# A nanobody against an Hpt domain-containing protein

Our target was an Hpt domain-containing protein from Eubacteriales, possibly a single domain of a longer chain. The site was mostly helical, with hydrophobic side chains lying among charged and polar ones.

Here is the target sequence: MNRNDALRAYGVNLNEVMERFINDEALYYDCLNAFIDDPSFYGLHDAILAKEYETAFHHAHTLKGVASNLGLSPLLTAVADIVEPLRKHDYSNLEQQYDAVRTEREKLQQILAG

We started from this 118-residue nanobody: QVQLVEYGGGSVQAGGYLRLSCVASGSIFNFLFMGWYRQAPGKERELVASIVTGRPPRYADSVKGRFTISRDNAKNTVYLQMNSLKPEDTAVYYCAAWDKHSDEPFYWGQGTQVTVSS

The predicted pose of the binder on its target:
């Protein structure tokens, strides 16, 4: 399965995304590869562990914006599911919510590695 | 709101050089992408050079070896060094950037004219 087919199976609408990226597929993949290594993934977890919840919210909000622009719908859902509890100061399930984000990132890492 | 302003355009003779700069302003940003596009009369806008954080620079084939893109993150500035200019490089040059903290994937400058006389 080629990389584009793997992204479609993951849930990316590549036609919509390519219009946003001016049909520059190389640019899209460069941005996607850079994003999957973005420090905000580790910053989110570190902030949760340190109970620095405003910092955690900012990292999660950054991840949400980029995931949306790259069309990464399953990751976007997982990030949105931690952003709202953080906004509401509901910290009761953050480890499980973070684990969902980590899982989606790992799926994307496998797609980009293959 | 990000604003991009291009500087350094102008007129030169073929074989000459120019250095363009693009300064991002507004708020403090962490750009995933910064780059240069150009549009000649009657043509579509095309990539000239781009930098994505953590990736090697990318260039259009028509400018490889003559143009160099570089980035100063402390100044939120991207540069385009244009050497060995040719008349076919005549175009409006646009800066583009993606601030990863923004809902918009790309911001565009107003453009700067580059004219290369034979």
């Amino acid at each position: 399965m080629n990389r584009n087919d793997a992204l479609r199976a993951y849930g990316v609408n590549l036609n919509e995304v390519m219009e946003r990226f001016i049909n520059d597929e190389a640019l899209y993949y460069d941005c996607l590869n850079a994003f999957i290594d973005d420090p905000s993934f580790y910053g989110l977890h570190d902030a949760i562990l340190a109970k620095e919840y405003e910092t955690a919210f900012h990292h999660a909000h950054t991840l949400k914006g980029v995931a949306s622009n790259l069309g990464l719908s399953p990751l976007l859902t997982a990030v949105a599911d931690i952003v709202e509890p953080l906004r509401k100061h509901d910290y009761s399930n953050l480890e499980q919510q973070y684990d969902a984000v980590r899982t989606e990132r790992e799926k994307l890492q496998q797609i980009l590695a293959g | 709101q990000v604003q991009l302003v291009e500087y350094g355009g102008g007129s030169v003779q073929a074989g000459g050089y120019l250095r363009l700069s693009c300064v991002a302003s507004g708020s403090i940003f962490n750009f995933l992408f910064m780059g240069w596009y150009r549009q000649a009369p009657g043509k579509e806008r095309e990539l000239v050079a781009s930098i994505v954080t953590g990736r090697p620079p990318r260039y259009a084939d028509s400018v490889k070896g003559r143009f160099t893109i570089s980035r100063d993150n402390a100044k939120n500035t991207v540069y385009l060094q244009m050497n060995s200019l040719k008349p076919e490089d005549t175009a409006v040059y646009y800066c583009a950037a993606w601030d990863k903290h923004s809902d918009e994937p790309f911001y565009w400058g107003q453009g700067t004219q580059v004219t290369v006389s034979s």

Numbering runs sequentially along each chain and follows no antibody scheme. Nothing was measured at the bench; every structure and every effect on binding was a model's prediction.

## CDR1 and the surface around target Leu27

For the F33N variant, the interface was predicted to bind far worse than at the start. Phe33, in CDR1, had rested against target Leu27, and with asparagine there the binder could not be placed reliably. A small polar amide was probably a poor partner for leucine.

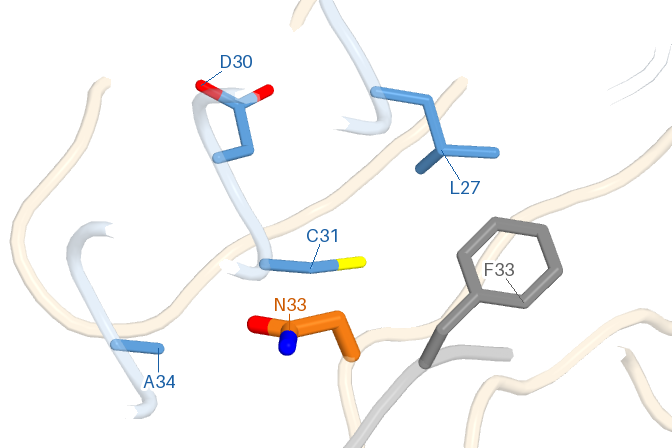
F33N beside target Leu27, Asp30, Cys31 and Ala34, with the old side chain gray, the new one orange and target residues blue. The close-ups each come from a single predicted structure, whose polar contacts are dashed; a bond that most other predictions lack is treated as absent in the text.

Basically, T53I, R55Q and W98D together pushed predicted binding far downward. In CDR2, Thr53 had grazed target Ala34, and Arg55 had formed a salt bridge with target Asp30. Trp98, in CDR3, had covered target Phe21, Cys31, Val66, Asn69 and Leu70. No dependable complex emerged. A charge in that greasy patch was the natural suspect, though it was not tested alone.

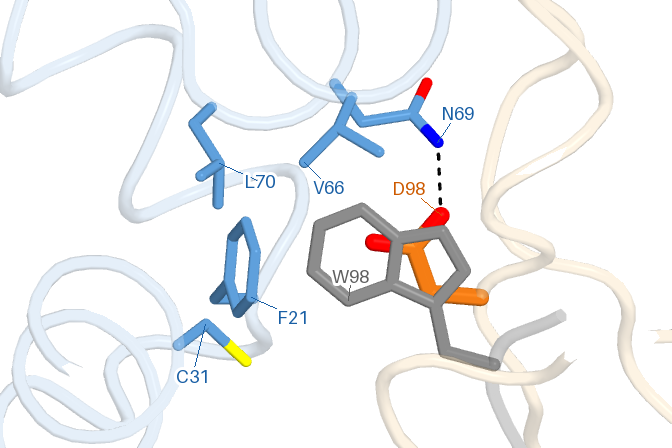
W98D among target Phe21, Cys31, Val66, Asn69 and Leu70.

Carrying F29S, the binder improved in predicted binding and became the running best. Neither side chain at this CDR1 position touched the target consistently. Elsewhere, binder Arg58 gained a salt bridge to target Asp30, binder Lys100 settled against target Asp38, and binder Phe106 left target Leu27. The effect was presumably indirect.

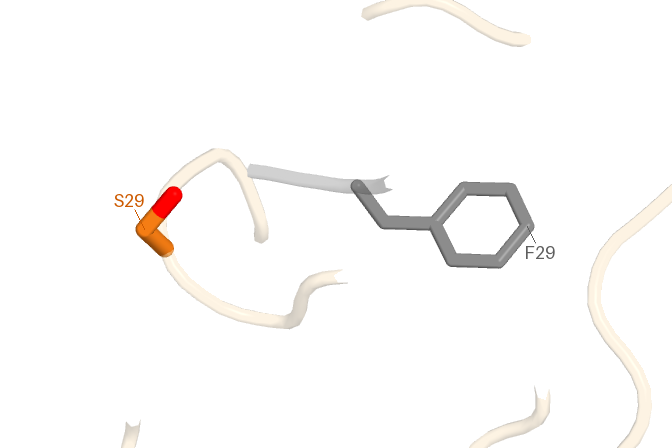
F29S, with the old binder laid onto the new pose and no target residue near enough to draw.

With that new running best as the baseline, F33R sharply lowered predicted affinity. The ring that had met target Leu27 gave way to a flexible, charged chain, and the binder's placement became uncertain. As with asparagine, polarity seemed unwelcome here.

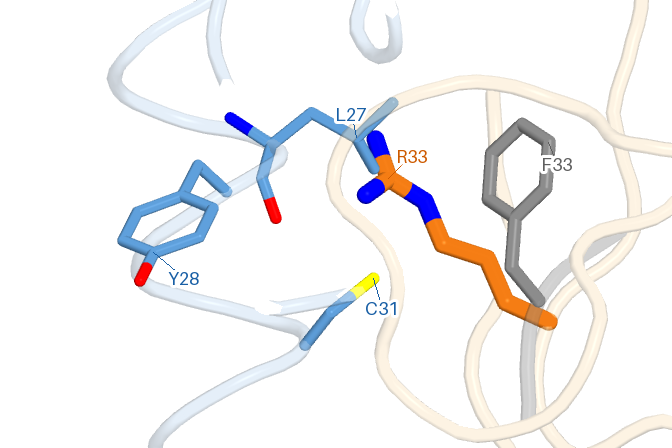
F33R laid onto the earlier design's pose, near target Leu27, Tyr28 and Cys31.

For the variant with F33L, R58Q and F106Y, the modelled interface bound far worse. These swaps shrank the side chain facing target Leu27, removed the CDR2 charge that had bridged target Asp24 and Asp30, and added a hydroxyl to the CDR3 ring against target Arg20 and Phe21. There was no trustworthy structure, and the effects could not be separated.

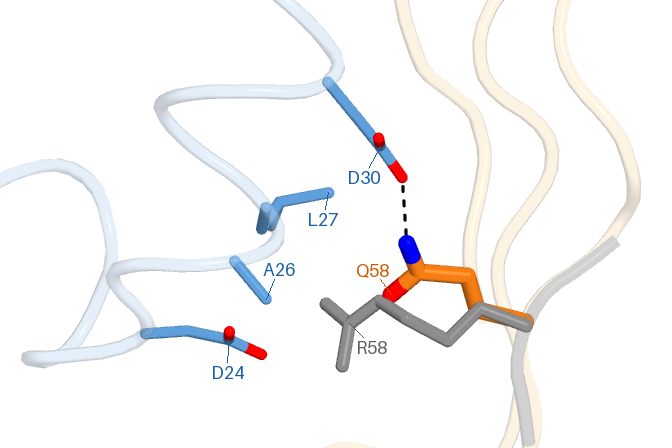
R58Q near target Asp24, Ala26, Leu27 and Asp30.

## The CDR2 and CDR3 loops

Together, R55Q, P56E and P105L pushed predicted binding upward, and all three entered the running best. In CDR3, Pro105 had leaned on target Arg20, whereas leucine also reached target Phe21 and Asn69. Binder Gln55 only brushed target Asp30, giving up arginine's salt bridge, and position 56 made no lasting contact before or after. Binder Arg58 also lost its bridge to target Asp24. Broader packing may have outweighed the lost charge pairs, but no single swap could take the credit.

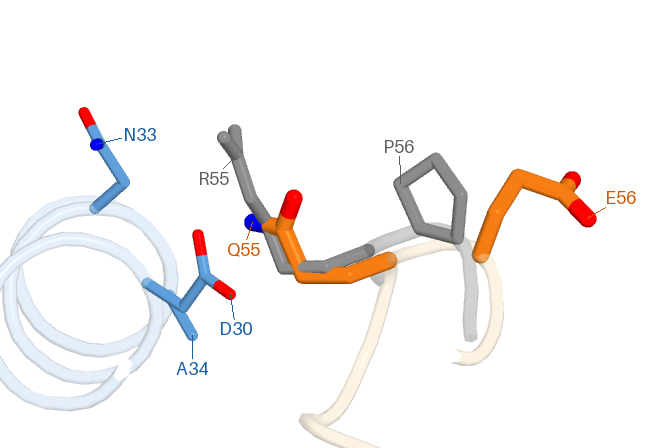
R55Q and P56E, with target Asp30, Asn33 and Ala34.

Carrying W98F, D103E and F106M, all in CDR3, the binder was badly impaired in predicted binding. Its Phe98 missed target Cys31 and Val66, which tryptophan had reached, and its Met106 lost target Phe21. Position 103 skimmed target His61 and Asn69 with either acid. Thinning two aromatic contacts at once was the likely cost.

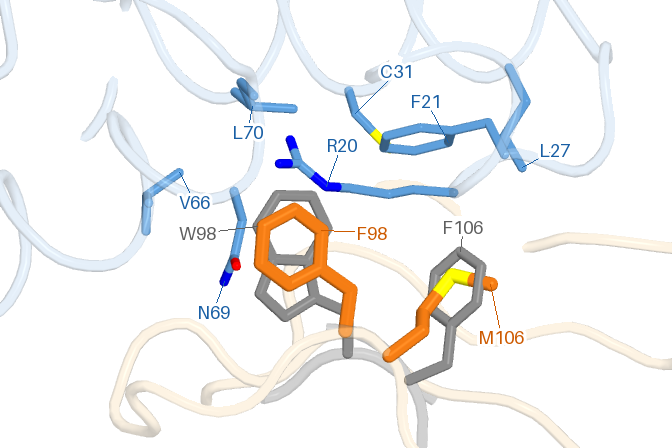
W98F and F106M, with target residues including Arg20, Phe21, Cys31 and Val66.

Against the running best, T53I kept predicted affinity about at baseline and was not retained. Isoleucine, like threonine, hardly reached target Ala34, so the extra hydrophobicity apparently had little to work on. Binder Leu32 picked up target Cys31, with no evident benefit.

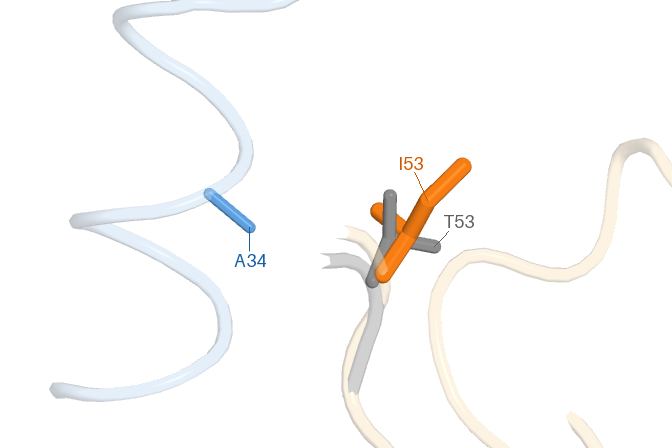
T53I next to target Ala34.

For the D103G variant, the interface was predicted to bind worse. Binder Asp103 had lightly touched target His61 and Asn69, and glycine kept only the touch on Asn69. Such faint contacts explained little; perhaps glycine made CDR3 too flexible.

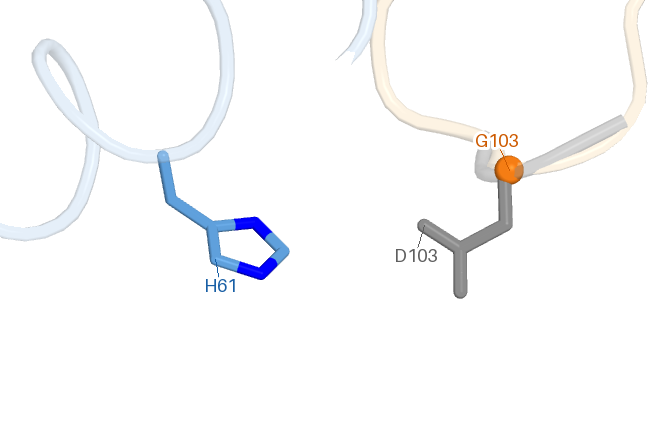
D103G next to target His61.

## Around target Arg20, Phe21 and Asp30

Basically, L105F pushed predicted binding upward, giving us a new running best. Phenylalanine met the same target residues as leucine: Arg20, Phe21 and Asn69. Its flat ring plausibly offered more surface to an arginine and an aromatic neighbour. Binder Phe106 and framework Leu47 also closed onto target Leu27, while framework Tyr37 left target Ile22.

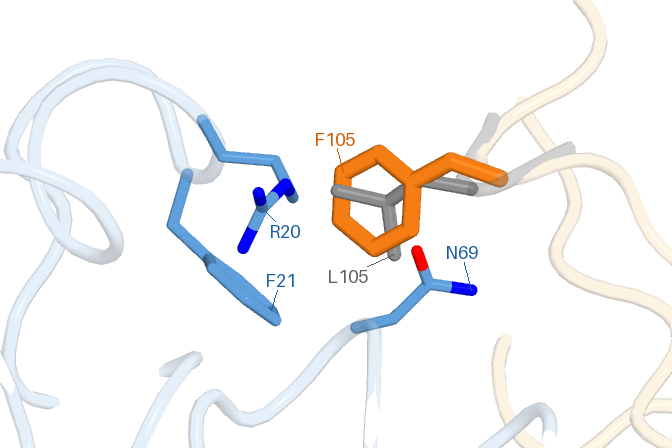
L105F against target Arg20, Phe21 and Asn69.

Carrying F105W, the binder fell behind the running best in predicted binding. Tryptophan kept the same partners and added a hydrogen bond to the backbone of target Arg20. However, binder Leu47 lost target Leu27, binder Trp98 lost target Phe21, and binder Gln55 lost a hydrogen bond to the backbone of target Asp30. Accommodating the indole may have shifted the whole binder.

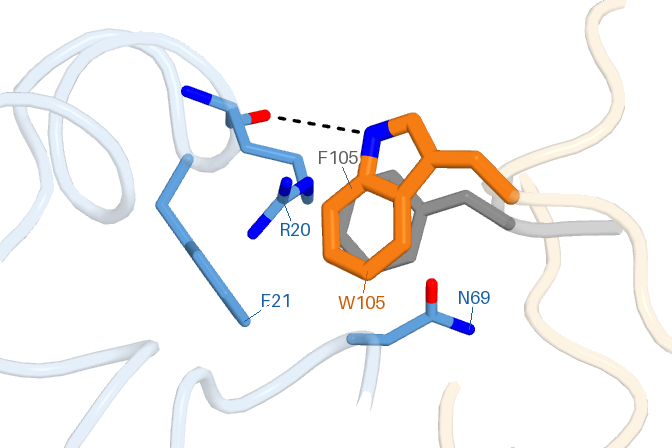
F105W against target Arg20, Phe21 and Asn69.

With the running best as the baseline, R58T left computed affinity about level, and arginine stayed. Threonine traded the CDR2 salt bridge with target Asp30 for a glancing touch. That bridge seemed to contribute little, as often happens where water competes for the charges.

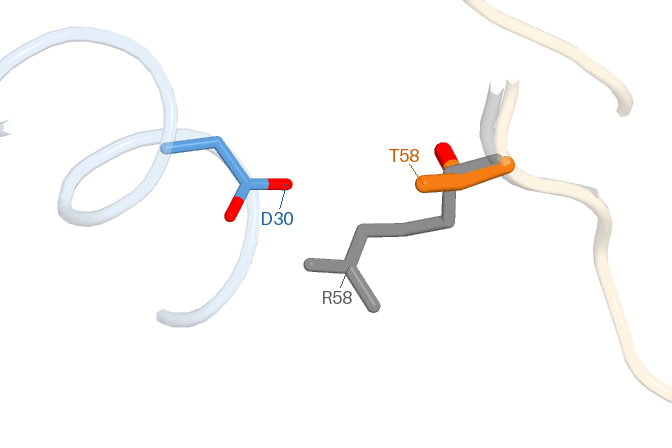
R58T next to target Asp30.

For the W98F variant, now a lone swap, the modelled interface bound worse. The smaller ring held target Val66, Asn69 and Leu70 but let go of Phe21 and Cys31. Binder Lys100 also moved its packing from target Asp38 and Thr62 to Val66. Spanning this patch apparently took tryptophan's full breadth.

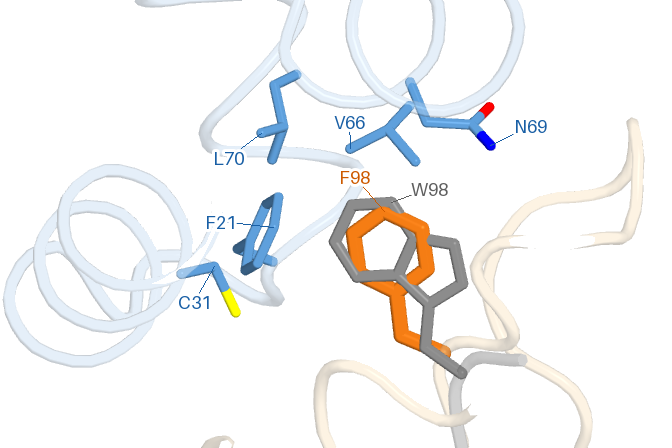
W98F among target Phe21, Cys31, Val66, Asn69 and Leu70.

Combined, Q55R, H101D and F105P drove predicted binding steeply downward. Binder Arg55 and Arg58 regained their salt bridges to target Asp30 and Asp24, respectively, but Pro105 lost target Arg20 and Phe21. In CDR3, Asp101 kept histidine's hydrogen bond to target Thr62 without its packing. The restored charge pairs evidently did not cover the losses.

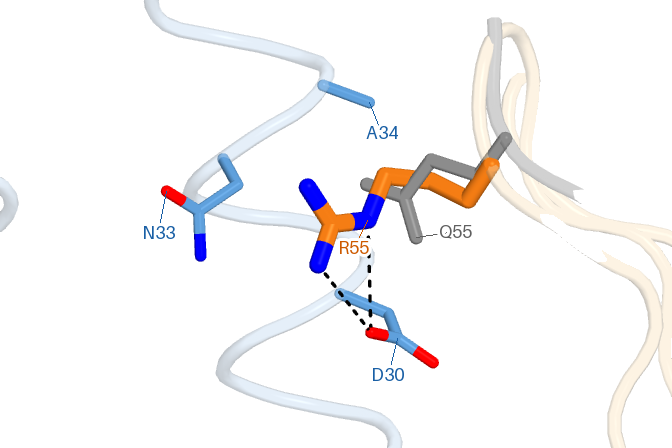
Q55R near target Asp30, Asn33 and Ala34.

## CDR1 and binder position 105

Carrying L32V, the binder was impaired in predicted binding relative to the running best. Leu32, in CDR1, had sat against target Ala34. Valine met target Cys31 instead, and binder Trp98 came away from target Phe21. The shorter, beta-branched side chain may have disturbed the packing nearby.

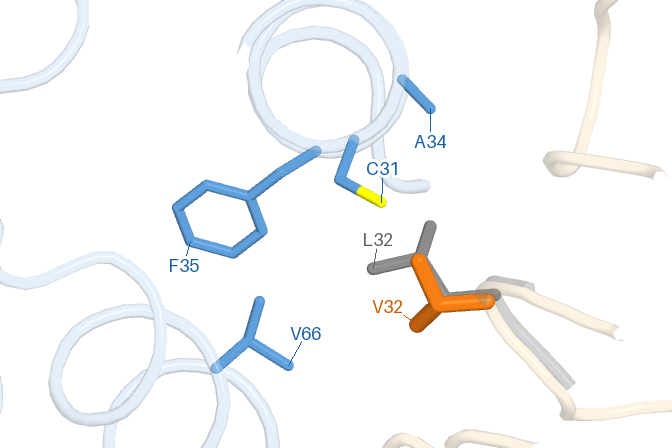
L32V among target Cys31, Ala34, Phe35 and Val66.

Against the same baseline, F105Y greatly lowered predicted affinity. Tyrosine hydrogen-bonded to the backbone of target Arg20 but lost target Phe21, and binder Leu47 and Phe106 both left target Leu27. Size alone was an unlikely cause, since the larger tryptophan had cost less. In both variants, making that hydrogen bond may have drawn the ring out of position.

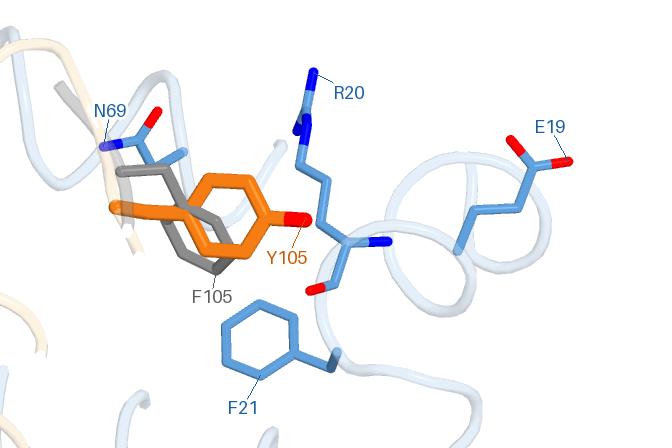
F105Y near target Glu19, Arg20, Phe21 and Asn69.

For the variant with F33M, H101D and F105P, the interface was predicted to bind far worse. Binder Met33 kept target Leu27 and added Cys31, but binder Asp101 again lost its packing against target Thr62, and Pro105 missed target Phe21. Those two swaps had already shared in a large drop, so methionine's own effect remained unknown.

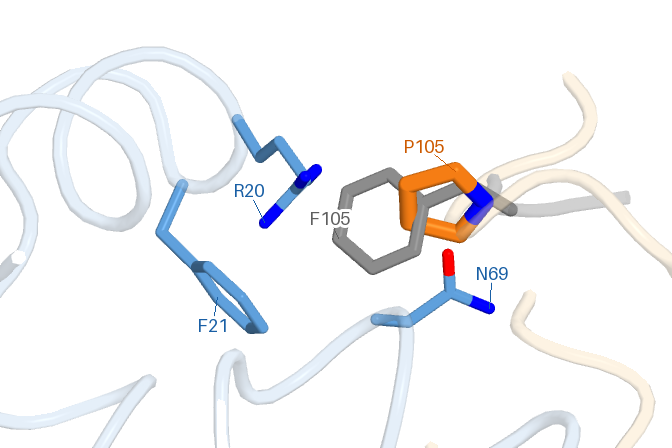
F105P against target Arg20, Phe21 and Asn69.

Basically, L32G, F33L and F105I sent predicted binding far downward. Each trimmed a hydrophobic side chain: the first had faced target Ala34, the second Leu27, and the third Arg20, Phe21 and Asn69. The model found no convincing arrangement, perhaps because too much packing surface went at once.

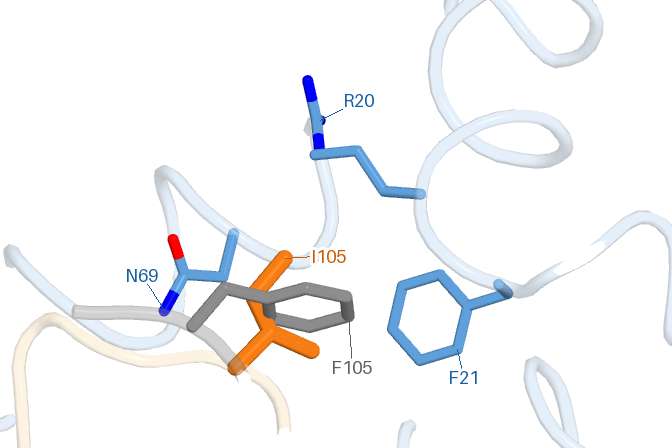
F105I with target Arg20, Phe21 and Asn69.

## The whole interface

The best design overall carried F29S, R55Q, P56E and P105F, the last reached by way of leucine. It was predicted to bind far better than the start, with a confidently modelled interface.

Here is its sequence: QVQLVEYGGGSVQAGGYLRLSCVASGSISNFLFMGWYRQAPGKERELVASIVTGQEPRYADSVKGRFTISRDNAKNTVYLQMNSLKPEDTAVYYCAAWDKHSDEFFYWGQGTQVTVSS

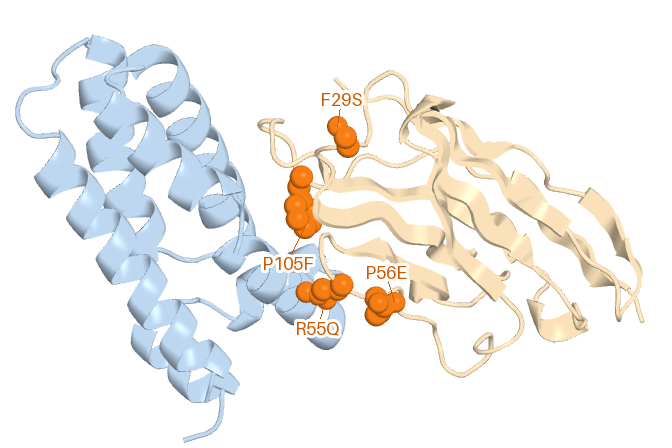
The final complex, with the target pale blue, the binder pale orange and side chains that differ from the start as orange spheres.

So what did this target want? Above all, the predictions favored aromatic packing from the binder: tryptophan at 98 across the hydrophobic patch, phenylalanine at 105 against target Arg20, Phe21 and Asn69, and phenylalanine at 33 on target Leu27. They also preferred leucine to valine at binder position 32, serine to phenylalanine at 29, and aspartate to glycine at 103. Binder His101 and Phe106 looked worth keeping, though they were changed only alongside other residues.

The salt bridges from CDR2 appeared negotiable, and binder position 53 accepted either threonine or isoleucine. The things to avoid, by these predictions, were a polar side chain at 33, a smaller one at 98, and a hydrogen-bonding ring at 105 that came at the expense of packing.